The target was the bacterial UPF0251 protein BWY34_00285.

Target sequence: MLLEKKKRLLGSKMKKSSNFVLLDFKIMARPRRFKRICFNPSVDYFKPRGIPLNSLKVVELSFEEMETLRLKDVRKMDQIDAAKEMNTSQSTFQRILSSAREKVSFALVNGYAIKIIKE

Starting minibinder sequence: GDDDDDDDDDWKYMGEAFQAMYDAAAAIKAAADDDDDDGDGDPQKKLQKKMYKAMDKAWDKAWKKARKS

The two are predicted to dock like this:
Amino acid sequence: MLLEKKKRLLGSKMKKSSNFVLLDFKIMARPRRFKRICFNPSVDYFKPRGIPLNSLKVVELSFEEMETLRLKDVRKMDQIDAAKEMNTSQSTFQRILSSAREKVSFALVNGYAIKIIKE
Amino acid sequence: GDDDDDDDDDWKYMGEAFQAMYDAAAAIKAAADDDDDDGDGDPQKKLQKKMYKAMDKAWDKAWKKARKS
């Protein structure tokens, strides 16, 4: 059961950033989490400062898109290794990565919020 | 460990990188307004290029921190 690894991870790292789930309660509601992570803010979105979220249009990034960014742009992995890590082909990985980068750049340029969605 | 826990730090640094990119975008937008030289083509494309560059640097910095920790 993969939940046990995630629980352990959540219990140790997320609690810092997290207000949050602080409790691990709803662990069953959390399995939709990739490796989960505490984002800077403790919510799963990012936005320009000084503008309320209600006023912002939102660009949604899937977990797959976030993962491609992590593997390629944070880890600097070769595409072959990164695609293998995601159990996908290189061409599919490249498409998802290009989509993710385009969405992020679009949000930054136009001042949209970026929301991370499960699925 | 050498193969078991690096992903958690990566996600933390991705959040920091996104925030840094928003901050860089704000600075680039302010510079673009100050520049006011739209004769050279598409100012939005120019801003986009600067943002890609800032994004790459912010990701690289986050990655270096993750590896060093």

All structures and binding effects described here were predicted by computation, and none was measured.

The first step made the binder substitutions Asp7Ala and Trp11Tyr in helix 1. Asp7 had only grazed target Arg70 and Arg75, while Trp11 lay against target Phe34, Ile37, Met66, Glu67 and Arg70. When both were introduced, the predicted verdict for binding was improvement, and the variant became the parent sequence for further substitutions. Ala7 packed against target Arg70, and Tyr11 met Cys38, Met66 and Arg70 while hydrogen bonding to Glu67. Either gain may have outweighed the loss of a hydrogen bond between the backbone at binder Asp6 and target Arg75.

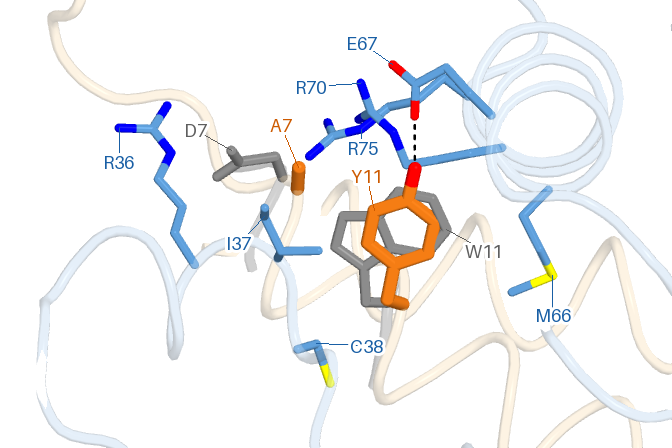
Trp11Tyr and Asp7Ala, with old side chains in gray, new ones in orange, and target residues including Glu67 and Arg70 in blue. These views use one predicted model apiece and draw its polar contacts as dashes; some don't hold up in repeat predictions, and the text doesn't count them.

The second step combined Asp3Glu with Trp63Tyr. Asp3 had no lasting partner, and Trp63, in helix 2, rested on target Val74, Arg75 and Lys76. Carrying this pair, the binder formed a much stronger modelled interaction than the parent sequence, and both substitutions were kept. Glu3 remained unengaged, Tyr63 retained target Val74 and Lys76, and binder Ala7 left target Arg70. These contacts did not explain so large a gain.

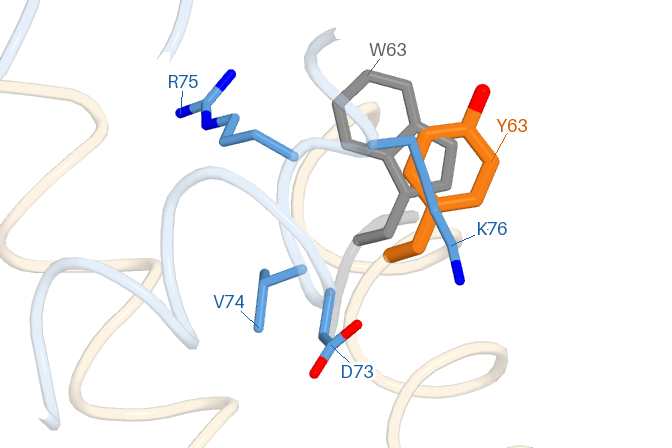
Trp63Tyr beside target Val74, Arg75 and Lys76.

Gly1Ser, Asp6Arg and Tyr52Arg followed. Gly1 had been free of the target, Asp6 brushed its Arg75, and Tyr52, in helix 2, leaned on its Ser105. Bearing these substitutions, the binder was predicted to bind more strongly, and it became the parent sequence. Ser1 stayed free, Arg6 lay along target Arg75 despite their like charges, Arg52 reached target Arg101, and Ala7 regained target Arg70. Packing by the long arginine side chains may have helped, although no substitution was isolated.

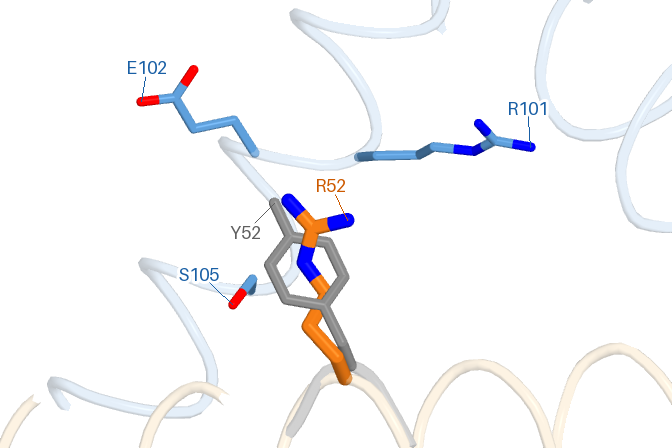
Tyr52Arg near target Arg101, Glu102 and Ser105.

The fourth step brought Glu3Asp, Asp23Ala and Gln44Phe. In the parent sequence, Glu3 now formed a salt bridge with target Arg70 while lying near Glu85, Asp23 paired with target Arg49, and Gln44 skimmed target Val109 and Asn110. The computation marked this variant as probably a far worse binder, and it was discarded. No reliable binding geometry emerged. Shortening one acidic side chain and removing another could have cost both salt bridges.

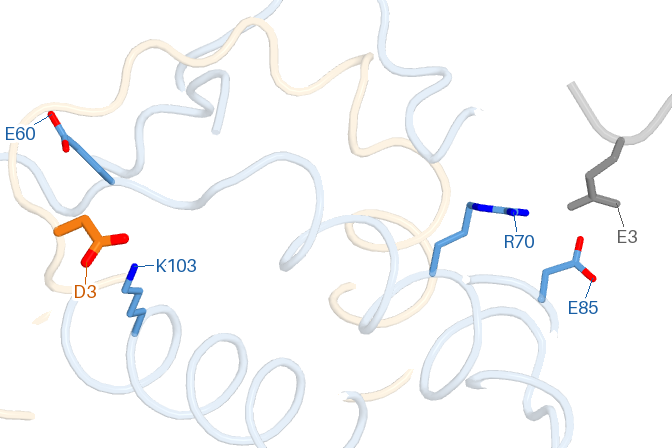
Glu3Asp, superimposed on the earlier pose, with target Arg70 and Glu85.

Asp35Glu and Gln48Lys came next. Asp35 had no stable target contact, and Gln48 lightly touched target Ser105 and Val109. The variant was expected to be about on par with the parent sequence, which was retained. Glu35 found no partner and Lys48 merely grazed target Val109, suggesting that neither position contributed much.

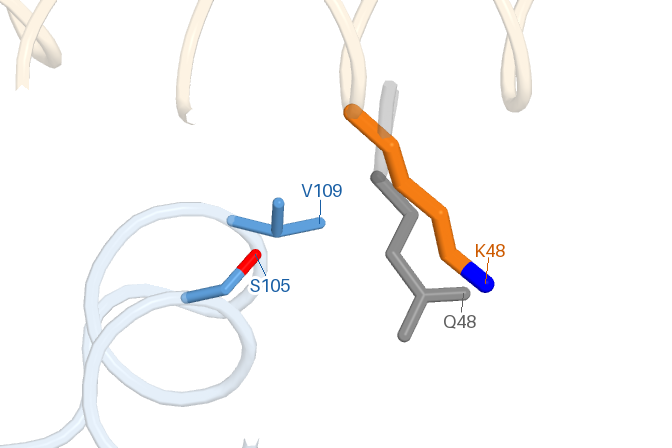
Gln48Lys with target Ser105 and Val109.

The sixth step joined Glu3Asp, Asp10Ile and Tyr11Trp. Glu3 had paired with target Arg70, Asp10 with both Arg70 and Arg75, and Tyr11 had hydrogen bonded to target Glu67 amid Cys38, Phe39, Met66 and Arg70. Once these were introduced, the predicted verdict was severe impairment, and none was kept. Asp3 lost contact, Ile10 offered target Arg70 only packing, and Trp11 lay against target Cys38, Phe63 and Ile116. Binder Arg6 and Ala7 also disengaged. The loss of salt bridges to this basic patch was a plausible cause.

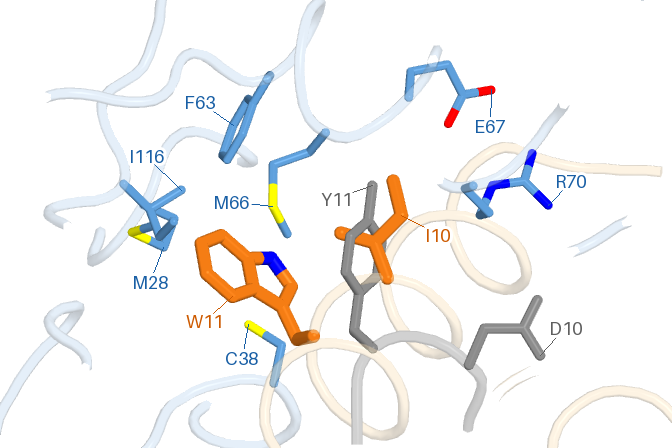
Tyr11Trp and Asp10Ile among target Cys38, Phe63, Arg70 and Ile116.

Tyr22Val, Ala62Trp and Ala66Trp made up the seventh step. Tyr22 had nestled among target Phe46, Lys47, Pro48, Leu108 and Ile114, hydrogen bonding to the backbone of Phe46, Tyr112 and Ile114. Ala62 sat on target Val74, and Ala66 skirted Val74 and Arg75. Carrying all three, the binder formed a far weaker predicted interaction and was rejected. It could not be placed with confidence. Valine lacks the reach and hydroxyl group of tyrosine, but crowding by the new tryptophans may also have mattered.

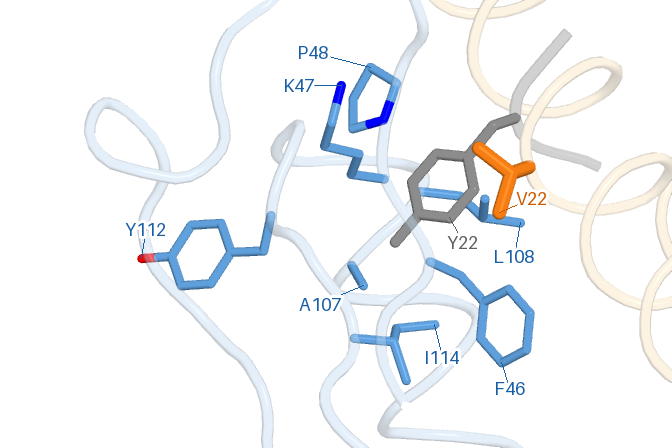
Tyr22Val, superimposed on the earlier pose, with target Phe46, Tyr112 and Ile114.

The eighth step placed Gln48Lys, Arg52Lys and Met55Phe in helix 2. Gln48 had brushed target Ser105 and Val109, Arg52 rested on target Arg101, and Met55 covered target Arg101, Val104, Ser105 and Leu108. Bearing these substitutions, the binder bound with about the same computed strength, and the parent sequence stood. The pose shifted, leaving Lys48 marginal, Lys52 free and Phe55 against target Leu108 alone. Binder Phe18 lost target Ile114, and binder Ala25 and Lys29 lost contacts with Leu108, while Asp10 gained target Val74. The repositioning may have accommodated the rigid ring.

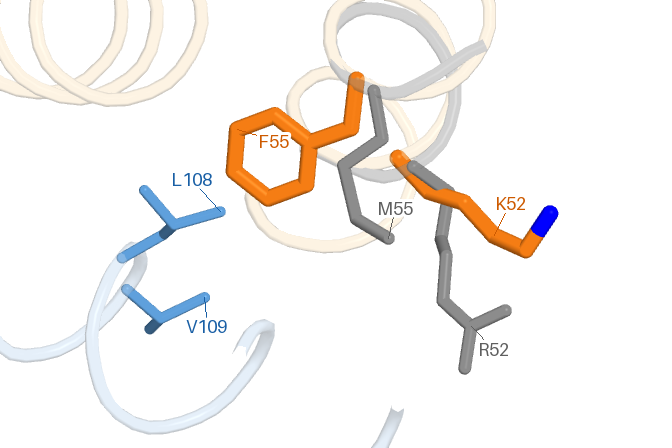
Met55Phe and Arg52Lys with target Leu108 and Val109, the old binder superimposed on the new pose.

Ala7Gly was then paired with Gly15Leu. Ala7 had packed against target Arg70, and Gly15 scarcely reached target Phe46. By prediction this was probably a worse binder, and it was dropped. Leu15 did pack against target Phe46, but Gly7 made no steady contact, and binder Arg6 lost its packing on target Arg75. Glycine may have loosened the beginning of helix 1, or the leucine may have been too bulky.

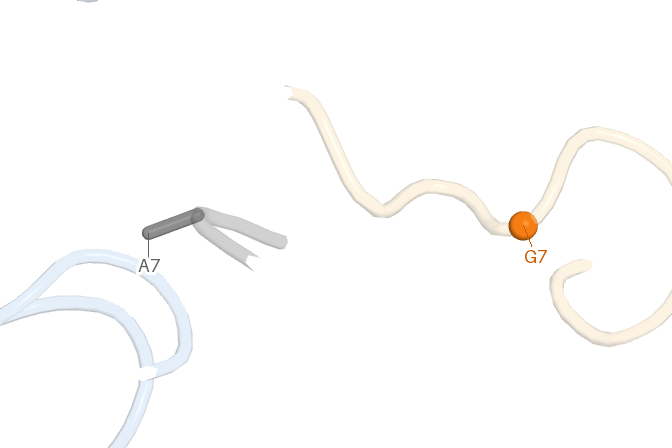
Ala7Gly, with the old binder superimposed on the new pose.

The tenth step comprised Arg6Asp, Tyr11Trp and Arg52Met. The two arginines had rested on target Arg75 and Arg101, respectively, and Tyr11 had bonded to target Glu67. The modelled binder was likely looser than the parent sequence and was set aside. Asp6 recovered its backbone hydrogen bond to target Arg75, but Trp11 touched only target Met66 and Arg70, Met52 hardly reached target Ser105, and Ala7 left target Arg70. Several small losses probably added up.

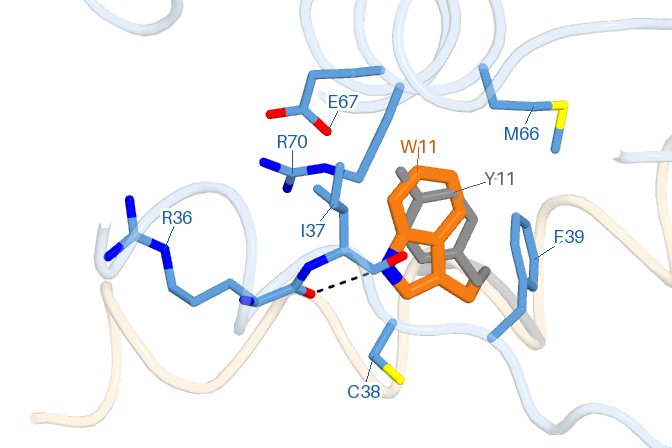
Tyr11Trp near target Met66, Glu67 and Arg70.

Gln19Asn and Gln48Lys were tried together. Gln19 had lain against target Arg49, and Gln48 at the fringe of target Ser105 and Val109. With these introduced, the predicted verdict was essentially no change, and neither was adopted. Asn19 just touched target Phe46, and Lys48 grazed target Glu102 and Val109. The packing supplied by Gln19 therefore seemed dispensable.

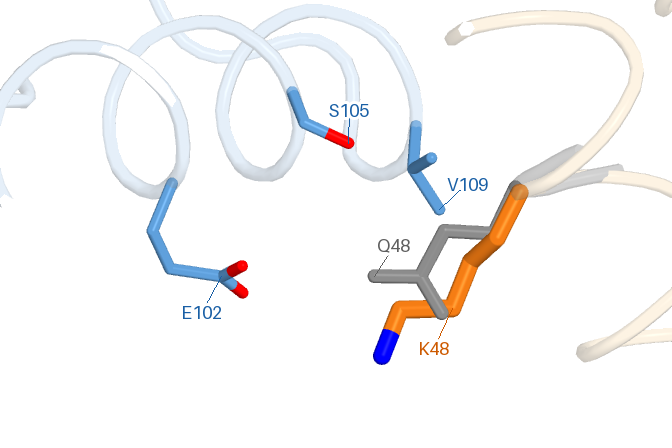
Gln48Lys with target Glu102, Ser105 and Val109.

The twelfth step made Arg6Lys, Tyr11Leu and Phe18Trp. Arg6 had flanked target Arg75, Tyr11 had bonded to target Glu67, and Phe18 sat among target Phe46, Met66, Val104 and Ile114. Carrying this set, the binder formed a far weaker computed interaction than the parent sequence, which stayed in place. No dependable pose was obtained. Tryptophan may have overfilled the hydrophobic site, while leucine could supply neither the ring nor the hydrogen bond of tyrosine.

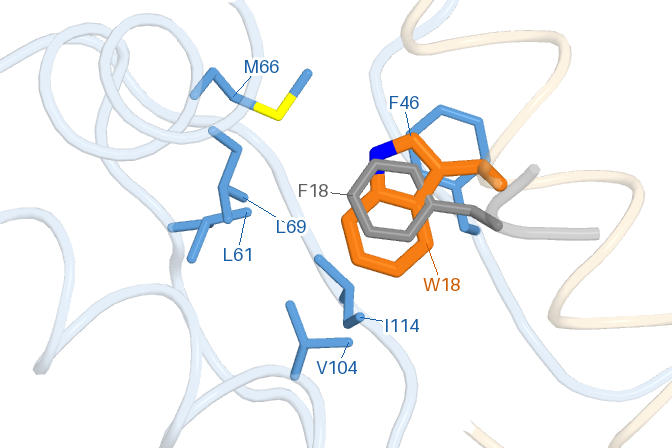
Phe18Trp, superimposed on the earlier pose, with target Phe46, Met66, Val104 and Ile114.

Next came Ala7Ile, Tyr11Ser and Asp23Trp. Ala7 had touched target Arg70, Tyr11 had spanned target Cys38, Phe39, Met66 and Arg70, and Asp23 had paired with target Arg49. Bearing these substitutions, the binder was predicted to bind much less strongly and was not kept. Its placement was uncertain, but lost aromatic packing and a lost salt bridge were both reasonable explanations.

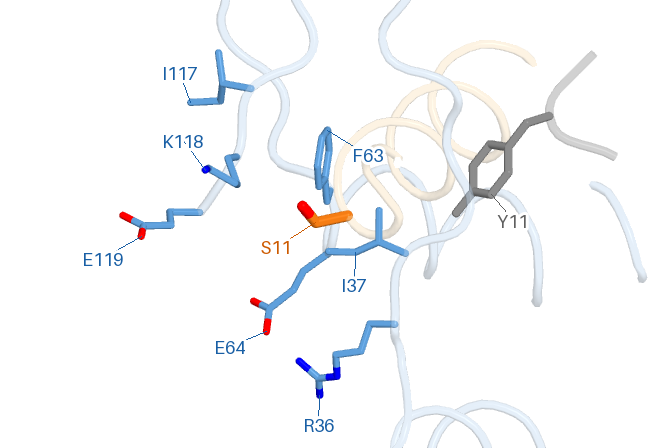
Tyr11Ser, superimposed on the earlier pose, with target Arg36, Ile37 and Phe63.

The fourteenth step coupled Asp37Glu with Gln48Lys. Asp37 lay in a binder loop without a steady partner, and Gln48 skimmed target Ser105 and Val109. The prediction indicated a probably neutral change, so the parent sequence was retained. Glu37 stayed free and Lys48 kept the same faint contacts, as would be expected of peripheral positions.

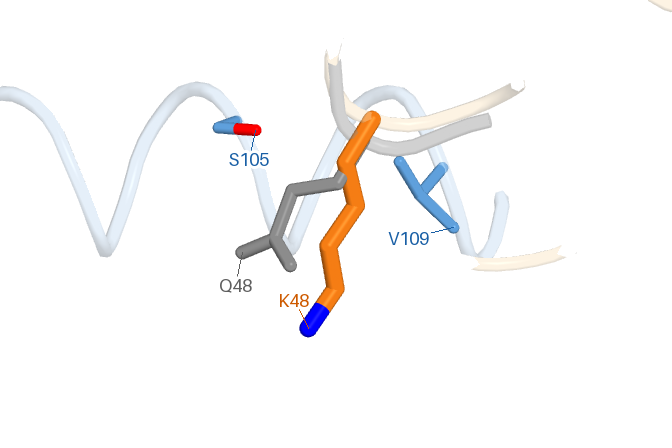
Gln48Lys beside target Ser105 and Val109.

Ala7Gln, Asp10Ser and Trp59Ile involved both helices. Ala7 had met target Arg70, Asp10 had bridged target Arg70 and Arg75, and Trp59 had covered target Leu69, Asp73 and Val74. The variant was expected to be far looser than the parent sequence and was discarded. Its contacts could not be assigned reliably. Removing a charge and a broad ring probably weakened the hold of both helices on the same stretch of target.

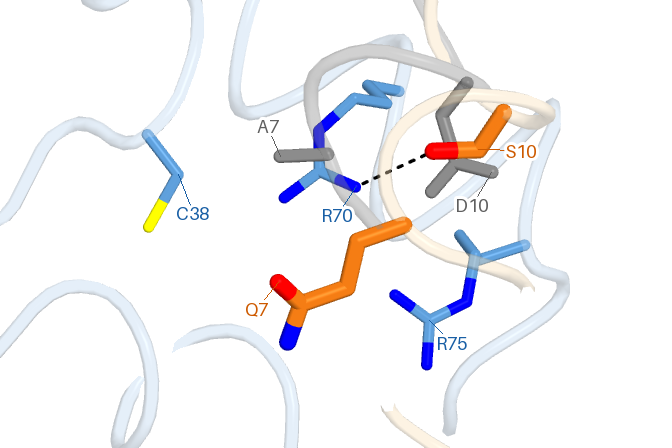
Asp10Ser and Ala7Gln with target Cys38, Arg70 and Arg75.

The sixteenth step combined Tyr11Trp with Ala66Ser. Tyr11 had hydrogen bonded to target Glu67, and Ala66 had grazed target Val74 and Arg75. When these were introduced, the computed verdict was no appreciable change, and the parent sequence remained. Trp11 preserved the ring packing and hydrogen bonded to the backbone of target Cys38, while Ser66 stayed marginal. Binder Glu3 and Asp10 gained target Arg75 and Val74, respectively, as binder Ala7 and Leu47 lost Arg70 and Val109. Tryptophan thus appeared acceptable here, implying that the earlier setbacks involving Tyr11Trp depended on its companion substitutions.

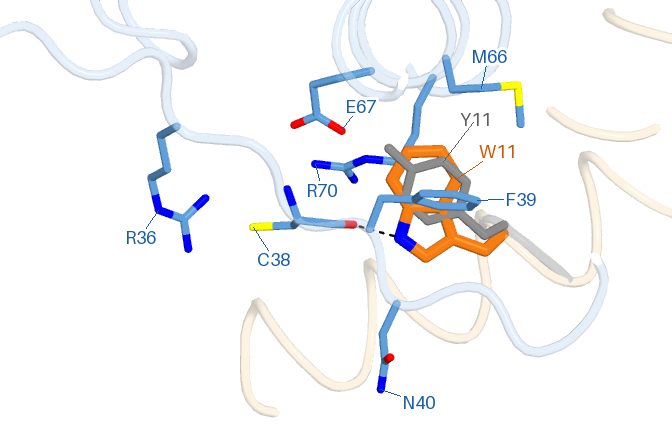
Tyr11Trp among target Cys38, Phe39, Met66, Glu67 and Arg70.

Phe18Leu and Tyr63Arg followed. Phe18 had contacted target Phe46, Met66, Val104 and Ile114, and Tyr63 had rested on target Val74 and Lys76. Carrying both, the binder formed a predicted interaction that roughly matched that of the parent sequence, without replacing it. Leu18 gave up only target Ile114. Arg63 kept the tyrosine's partners and hydrogen bonded to the backbone of target Val74 and Arg75, although binder Ala62 lost Val74. Both substitutions may have been tolerated, or their effects may have cancelled.

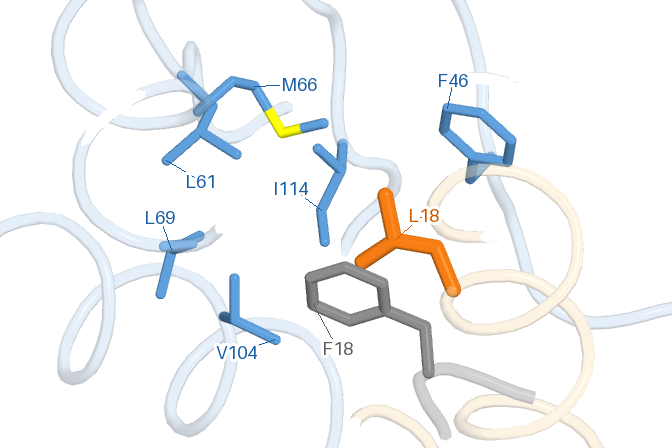
Phe18Leu with target Phe46, Met66, Val104 and Ile114.

The eighteenth step made Asp10Gln, Met14Ile and Ala25Val. Asp10 had paired with target Arg70 and Arg75, Met14 lay among target Met66, Leu69, Arg70 and Val74, and Ala25 touched target Leu108. Bearing these, the binder bound with essentially unchanged modelled strength and was not carried forward. Ile14 and Val25 kept the same partners, while Gln10 hydrogen bonded to target Arg70 and packed against Arg70, Val74 and Arg75. Binder Tyr11 and Phe18 gained packing, whereas Arg6 left target Arg75 and Lys29 lost its bond to target Leu108. The new polar contact and packing may have offset the missing salt bridges.

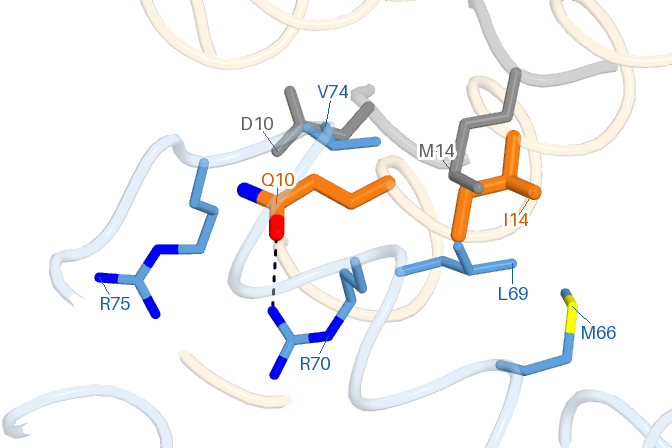
Met14Ile and Asp10Gln with target Met66, Leu69, Arg70, Val74 and Arg75.

Tyr11Phe was then combined with Phe18Lys. Tyr11 had hydrogen bonded to target Glu67, and Phe18 had occupied the nonpolar site around target Phe46 and Val104. The calculation marked the variant as probably a much worse binder, and it was rejected. No trustworthy pose resulted. Burying a lysine charge would probably have been costly, though the missing tyrosine hydroxyl may have contributed.

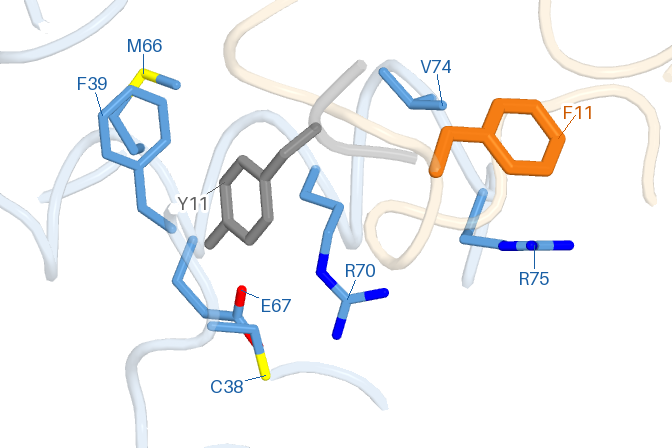
Tyr11Phe, superimposed on the earlier pose, with target Cys38, Met66, Glu67 and Arg70.

The best design was the parent sequence established in the third step. It carried Gly1Ser, Asp3Glu, Asp6Arg, Asp7Ala, Trp11Tyr, Tyr52Arg and Trp63Tyr, and its predicted binding was far better than that of the starting design.

Final sequence: SDEDDRADDDYKYMGEAFQAMYDAAAAIKAAADDDDDDGDGDPQKKLQKKMRKAMDKAWDKAYKKARKS

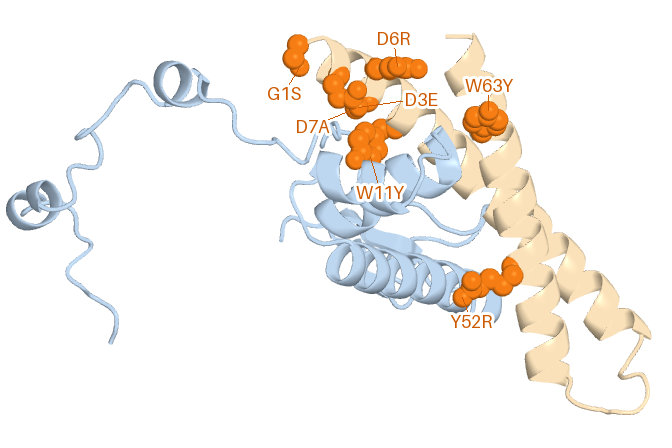
The whole final complex, with the target in pale blue, the binder in pale orange and side chains differing from the start as orange spheres.

Overall, the predictions favored a hydrophobic binder face edged with polar partners for the target's arginines, although the grouped substitutions left individual roles as inferences. In helix 1, position 11 suited an aromatic residue able to hydrogen bond, position 14 accepted methionine or isoleucine, and position 18 accepted phenylalanine or leucine. Tyr22 supplied both packing and hydrogen bonds to the target backbone. Binder Glu3, Asp10 and Asp23 complemented target Arg70, Arg75 and Arg49, with glutamine a tolerated alternative at position 10. In helix 2, the favored arrangement set Trp59 and either tyrosine or arginine at position 63 around target Val74, with Arg52 against target Arg101. Binder positions 35, 37 and 48 were indifferent to the substitutions tried.

The predictions disfavored combinations that put lysine or tryptophan at position 18, glycine at 7, or isoleucine or serine at 10, as well as those that removed the acid at 23 or the aromatic rings at 11, 22 or 59.